A lone tyrosine is the only aromatic residue in the patch we are looking at, which otherwise mixes aliphatic side chains with polar and charged ones. The target is a nucleotidyltransferase from Phaeodactylibacter xiamenensis, and the binder is a nanobody, numbered sequentially along its chain. All structures and binding effects here are computed predictions, not experimental findings.

Target: MQLKQQHIDIIQRYFSQQPVKRAYLFGSYAKAEADANSDVDILVDLEYKEGIGLLFIEMQLALEDLLKKKVDLVSTKALSKHIAPLIEKDKRLIYEK

Starting nanobody: QVQLQESGGGLVQPGGSLRLSCAASGRTISDYHMSWFRQAPGKEREFVAVAGRYGGRSFYADSVQGRFTVSRDDAKNTVYLQMNSLKPEDTAVYYCAILEYDLGGFRVKYWGQGTQVTVSS

The starting nanobody, our first working design, has no reliably predicted pose.

## Candidate 1

With R57W in CDR2 and L99E in CDR3, predicted engagement of the target wanes. Neither version docks convincingly, so contacts cannot tell us why. We keep the starting sequence.

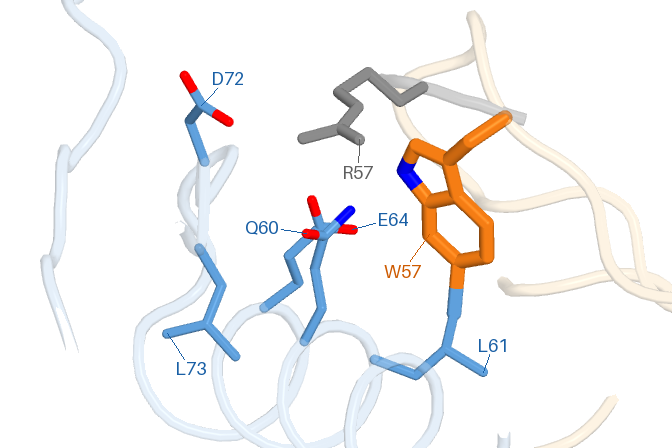
R57W near target Q60, L61, E64 and D72, with the old side chain gray, the new one orange and target residues blue. Dashes in these pictures mark polar contacts in a single prediction; the text goes by what most predictions agree on, which may be fewer bonds.

## Candidate 2

Y54F+F106W likely makes a tighter binder than the working design, and a credible pose emerges. In CDR2, F54 lies against target E64, K68, K69 and K70, whose long aliphatic stems plausibly suit a nonpolar ring. In CDR3, W106 covers target E58, L61 and A62 on a helix. Either edit could be responsible, and both go forward.

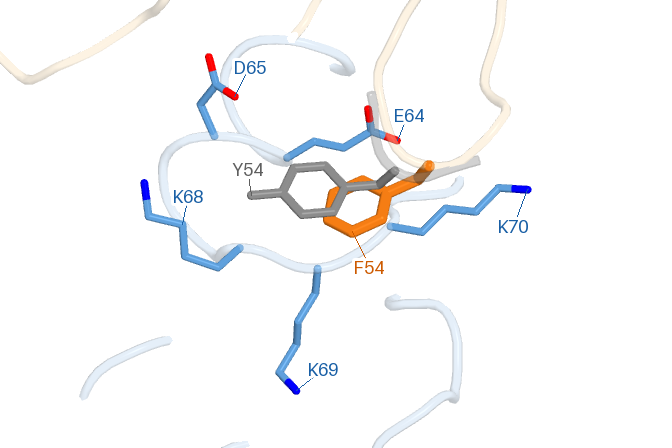
Y54F with target E64, D65, K68, K69 and K70.

## Candidate 3

The predicted effect of Y101W+L103E, both in CDR3, is unfavorable. Y101 had rested on target Y14, A62 and L66, its backbone hydrogen-bonded to target D65, while L103 leaned on target R13. The pose is now uncertain. The indole may fit poorly, but we cannot separate the two edits.

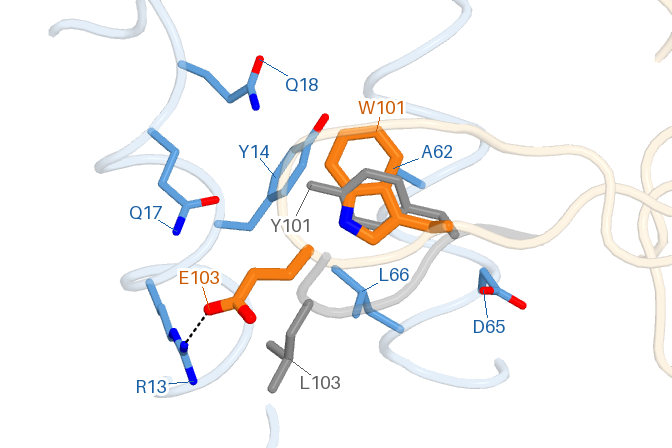
Y101W+L103E with target R13, Y14, A62, D65 and L66.

## Candidate 4

With F54P+L99I, predicted affinity falls, and no dependable pose remains. L99 only grazed target D65, whereas F54 lay across target E64 and three lysines. Proline removes that ring and constrains the backbone, making it the likelier culprit, though L99I may contribute.

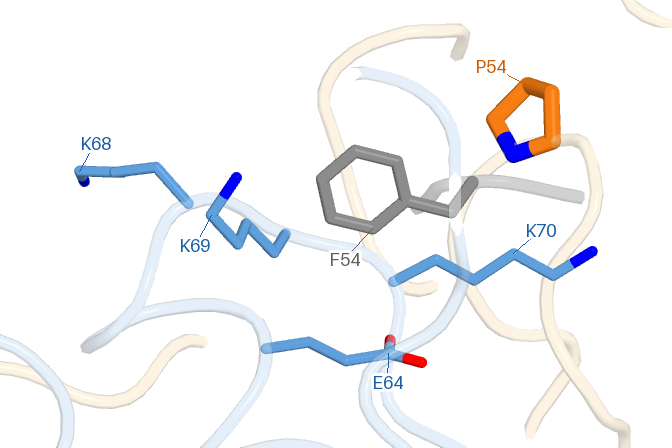
F54P with target E64, K68, K69 and K70.

## Candidate 5

There is reason to expect that E100D, in CDR3, weakens binding. E100 merely brushed target D65, yet shortening it by one methylene leaves the docking unresolved. So marginal a contact does not explain the loss.

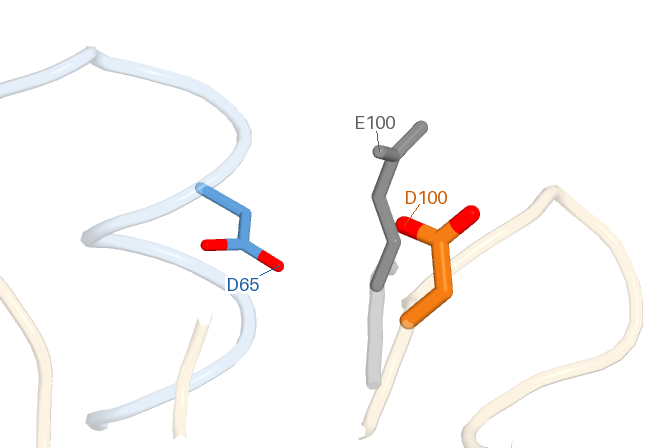
E100D beside target D65.

## Candidate 6

With L103G+W106F, modelled engagement persists about unchanged. G103 gives up target R13 and skims target Q17, while F106 keeps the tryptophan's partners and adds target D65. Binder Y101 trades target Y14 and its backbone hydrogen bond for packing on D65, and binder H33 and F59 shift their contacts too. Neither large side chain seems indispensable, but the working design stays.

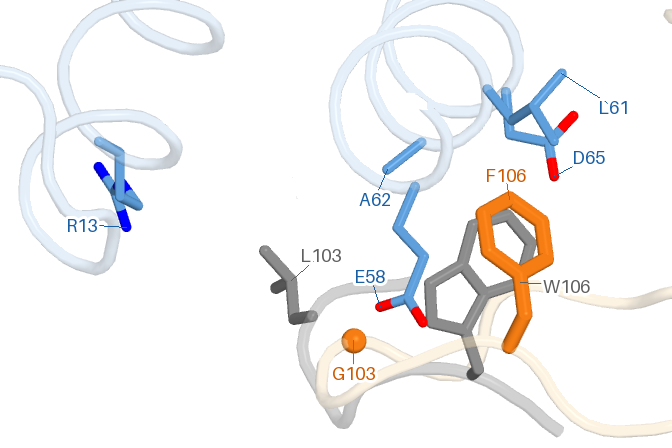
L103G+W106F with target R13, E58, L61, A62 and D65.

## Candidate 7

Y101I likely makes a looser binder, and its placement becomes doubtful. This edit isolates the tyrosine. Isoleucine is hydrophobic too, so I infer that the patch formed by target Y14, A62 and L66 favors the ring's shape and reach over a short, branched chain.

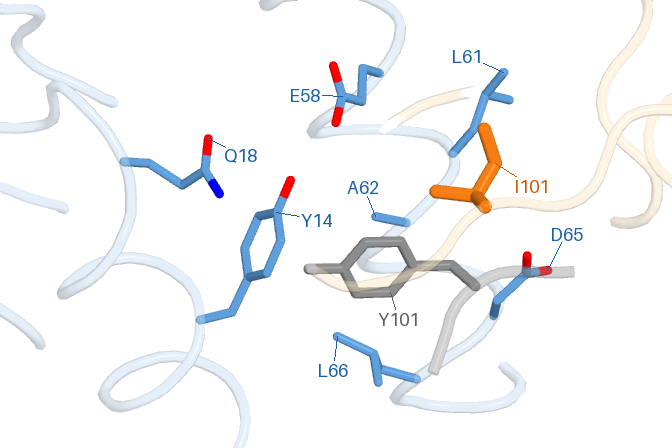
Y101I with target Y14, A62, D65 and L66.

## Candidate 8

The computed effect of Y101R+L103F is strongly unfavorable, with no trustworthy pose. Arginine brings charge to the tyrosine's largely nonpolar seat, and phenylalanine adds bulk where leucine met target R13. The first fits what Y101I suggests, but the size of the drop belongs to the pair.

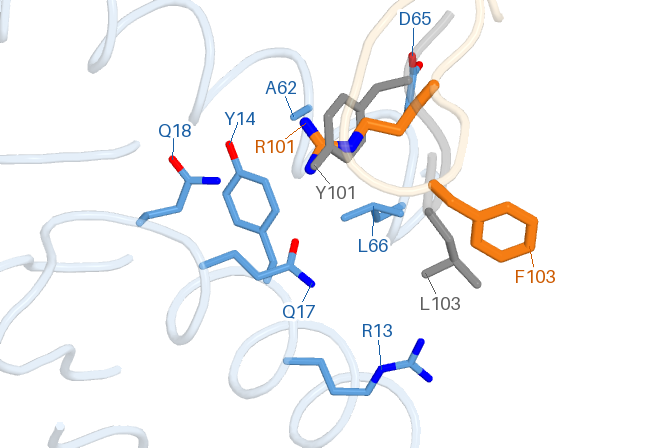
Y101R+L103F laid onto the earlier design's pose, with target R13, Y14, A62 and L66.

## Candidate 9

With G52I+R57S, both in CDR2, predicted affinity falls sharply and the pose dissolves. G52 hardly reached target L61, but R57 packed against and hydrogen-bonded to target Q60 and formed a salt bridge with target D72. Serine cannot replace that charge, and isoleucine may crowd the space the glycine left open.

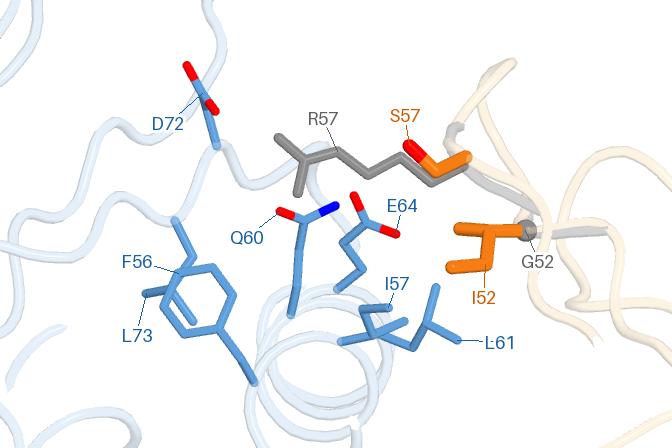
G52I+R57S laid onto the earlier design's pose, with target Q60, L61, E64 and D72.

## Candidate 10

We can expect Y101V+W106V to weaken binding. Two aromatics that covered the target helix from E58 to L66 become small branched residues, and the model no longer settles on a pose. Given Y101I, losing the tyrosine could be explanation enough.

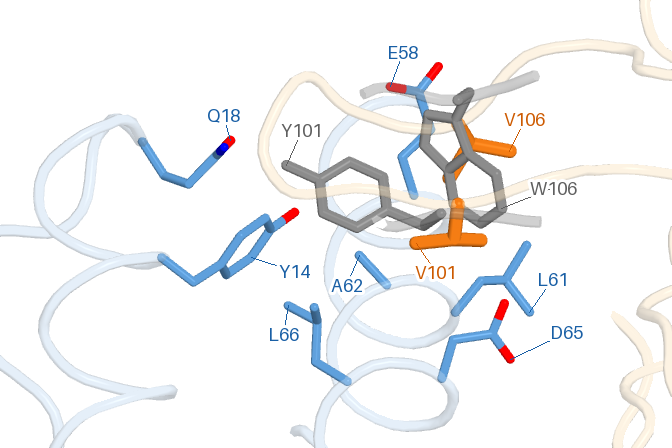
Y101V+W106V with target Y14, E58, L61, A62 and L66.

## Candidate 11

Predicted engagement by the W106F+R107N variant holds roughly level. F106 again covers target E58, L61 and A62, and CDR3 position 107 makes no lasting contact as either residue. Binder F59 moves from target L54 to L61, and binder Y101 adds packing on target D65. The smaller ring appears adequate, but neither edit is kept.

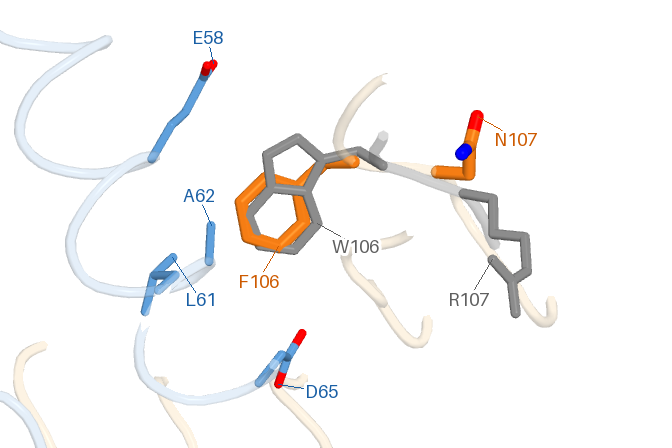
W106F+R107N with target E58, L61, A62 and D65.

## Candidate 12

G52R likely makes the nanobody a tighter binder. Where glycine offered almost nothing, arginine lies along target Q60, forms salt bridges with target E64 and D72, and hydrogen-bonds to the backbone of target V71. Binder R57 surrenders its Q60 hydrogen bond and D72 salt bridge, so the new arginine seems to take over that job, serving two carboxylates at once.

Binder H33, F59 and Y101 also gain packing on target E64, Q60 and D65 respectively, though F59 leaves target L54. The gain traces to this single edit, which joins the working design.

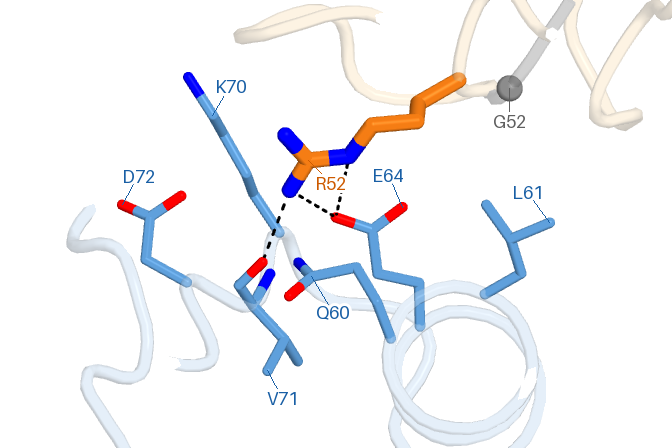
G52R with target Q60, E64, V71 and D72.

## Candidate 13

The predicted effect of L103G+W106D is strongly favorable. L103 had by now no persistent contact, and G103 just skims target Q17. W106 had covered target E58, L61 and A62 and hydrogen-bonded to the E58 backbone. D106 retains only L61 and sits near the like charge of target D65.

These contacts do not explain the gain. Smaller residues may let CDR3 settle better, but L103G's earlier neutral showing came with a different partner and background, so neither edit earns sole credit. Both are carried forward.

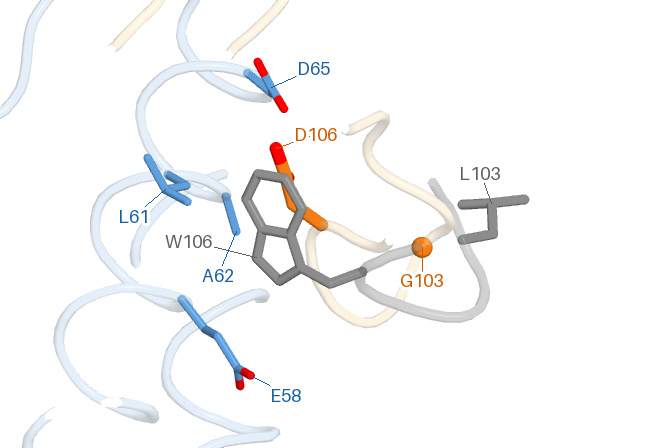
L103G+W106D with target E58, L61, A62 and D65.

## Candidate 14

With E100K, predicted affinity stays about where it was. E100 had no stable contact here, and lysine only grazes target D65 despite their opposite charges. Two like-charge approaches disappear, binder R53 to target K68 and binder D106 to target D65, but so does D106's packing on target L61. These may offset one another, and we keep E100.

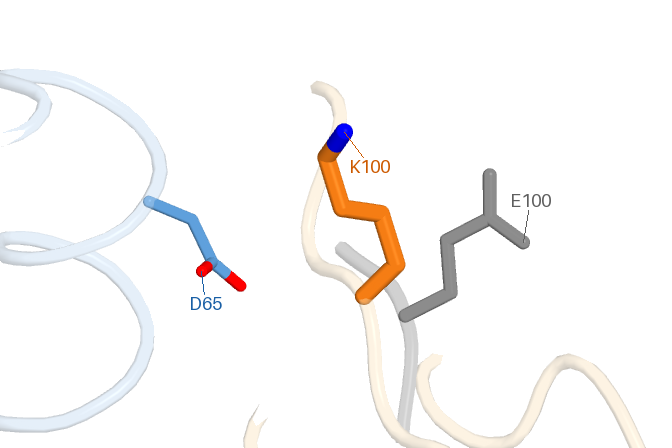
E100K beside target D65.

## Candidate 15

There is reason to expect that E100K+G105E makes binding neither stronger nor weaker. K100 again brushes target D65, and the same R53 and D106 contacts vanish from the binder. In CDR3, G105 had lightly touched target A62, whereas E105 finds no regular partner, which may be why it is tolerated. The working design stands.

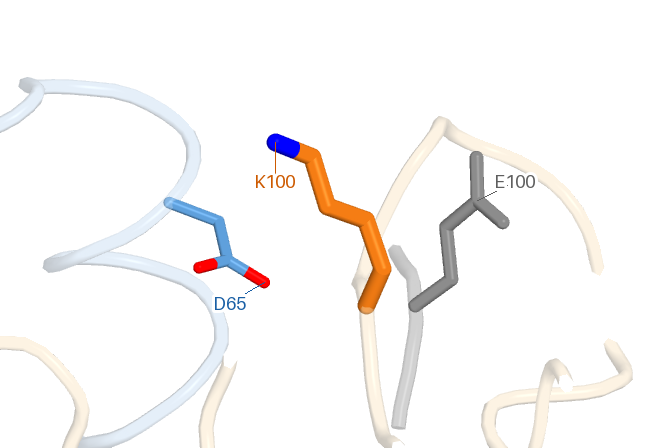
E100K next to target D65.

## Candidate 16

With G56S+D106Q, modelled engagement wanes. Locally both look attractive. In CDR2, S56 hydrogen-bonds to target E64, where glycine only skimmed target K70. Q106 keeps the packing on target L61 and hydrogen-bonds to its backbone and to target D65.

However, binder R52 shifts toward L61, losing target Q60 and its salt bridge to target D72, and framework F47 loses target L54. The new hydrogen bonds apparently do not repay those losses, whichever edit causes them, and neither is kept.

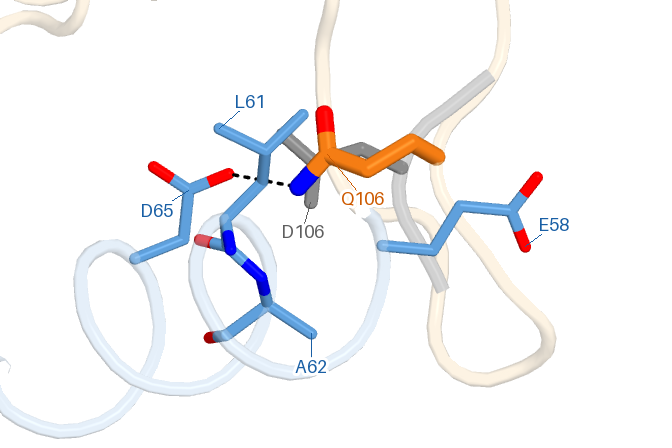
D106Q with target E58, L61, A62 and D65.

## What the target wants

The best design is candidate 13, which carries G52R+Y54F+L103G+F106D relative to the start. It has a confidently modelled interface and is predicted to bind far better.

Final nanobody: QVQLQESGGGLVQPGGSLRLSCAASGRTISDYHMSWFRQAPGKEREFVAVARRFGGRSFYADSVQGRFTVSRDDAKNTVYLQMNSLKPEDTAVYYCAILEYDGGGDRVKYWGQGTQVTVSS

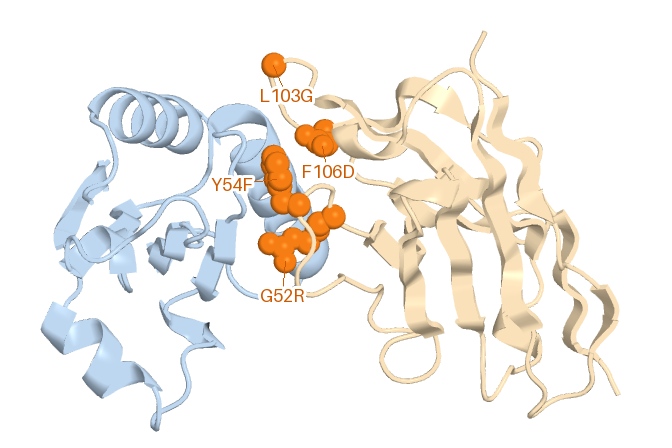
The final complex, with the target pale blue, the binder pale orange and side chains that differ from the start as orange spheres.

The predictions favor an arginine at binder position 52, bridging target E64 and D72, and phenylalanine at 54, lying across target E64 and the K68 to K70 loop. They favor tyrosine at 101, against target A62, D65 and L66, since every candidate replacing it fares worse.

Around these, binder H33 in CDR1 hydrogen-bonds to target D65 and the L61 backbone, and binder R53 forms a salt bridge with D65. Binder F47, V50 and F59 supply nonpolar cover for target L54, I57 and L61. These positions are never varied, so their importance is inferred from the pose alone.

In CDR3, the predictions favor glycine at 103 together with aspartate at 106, and tolerate lysine at 100. They argue against aspartate at 100, against replacing the ring at 54 or 101, and against adding hydrogen bonds at the cost of the arginine's hold on target D72.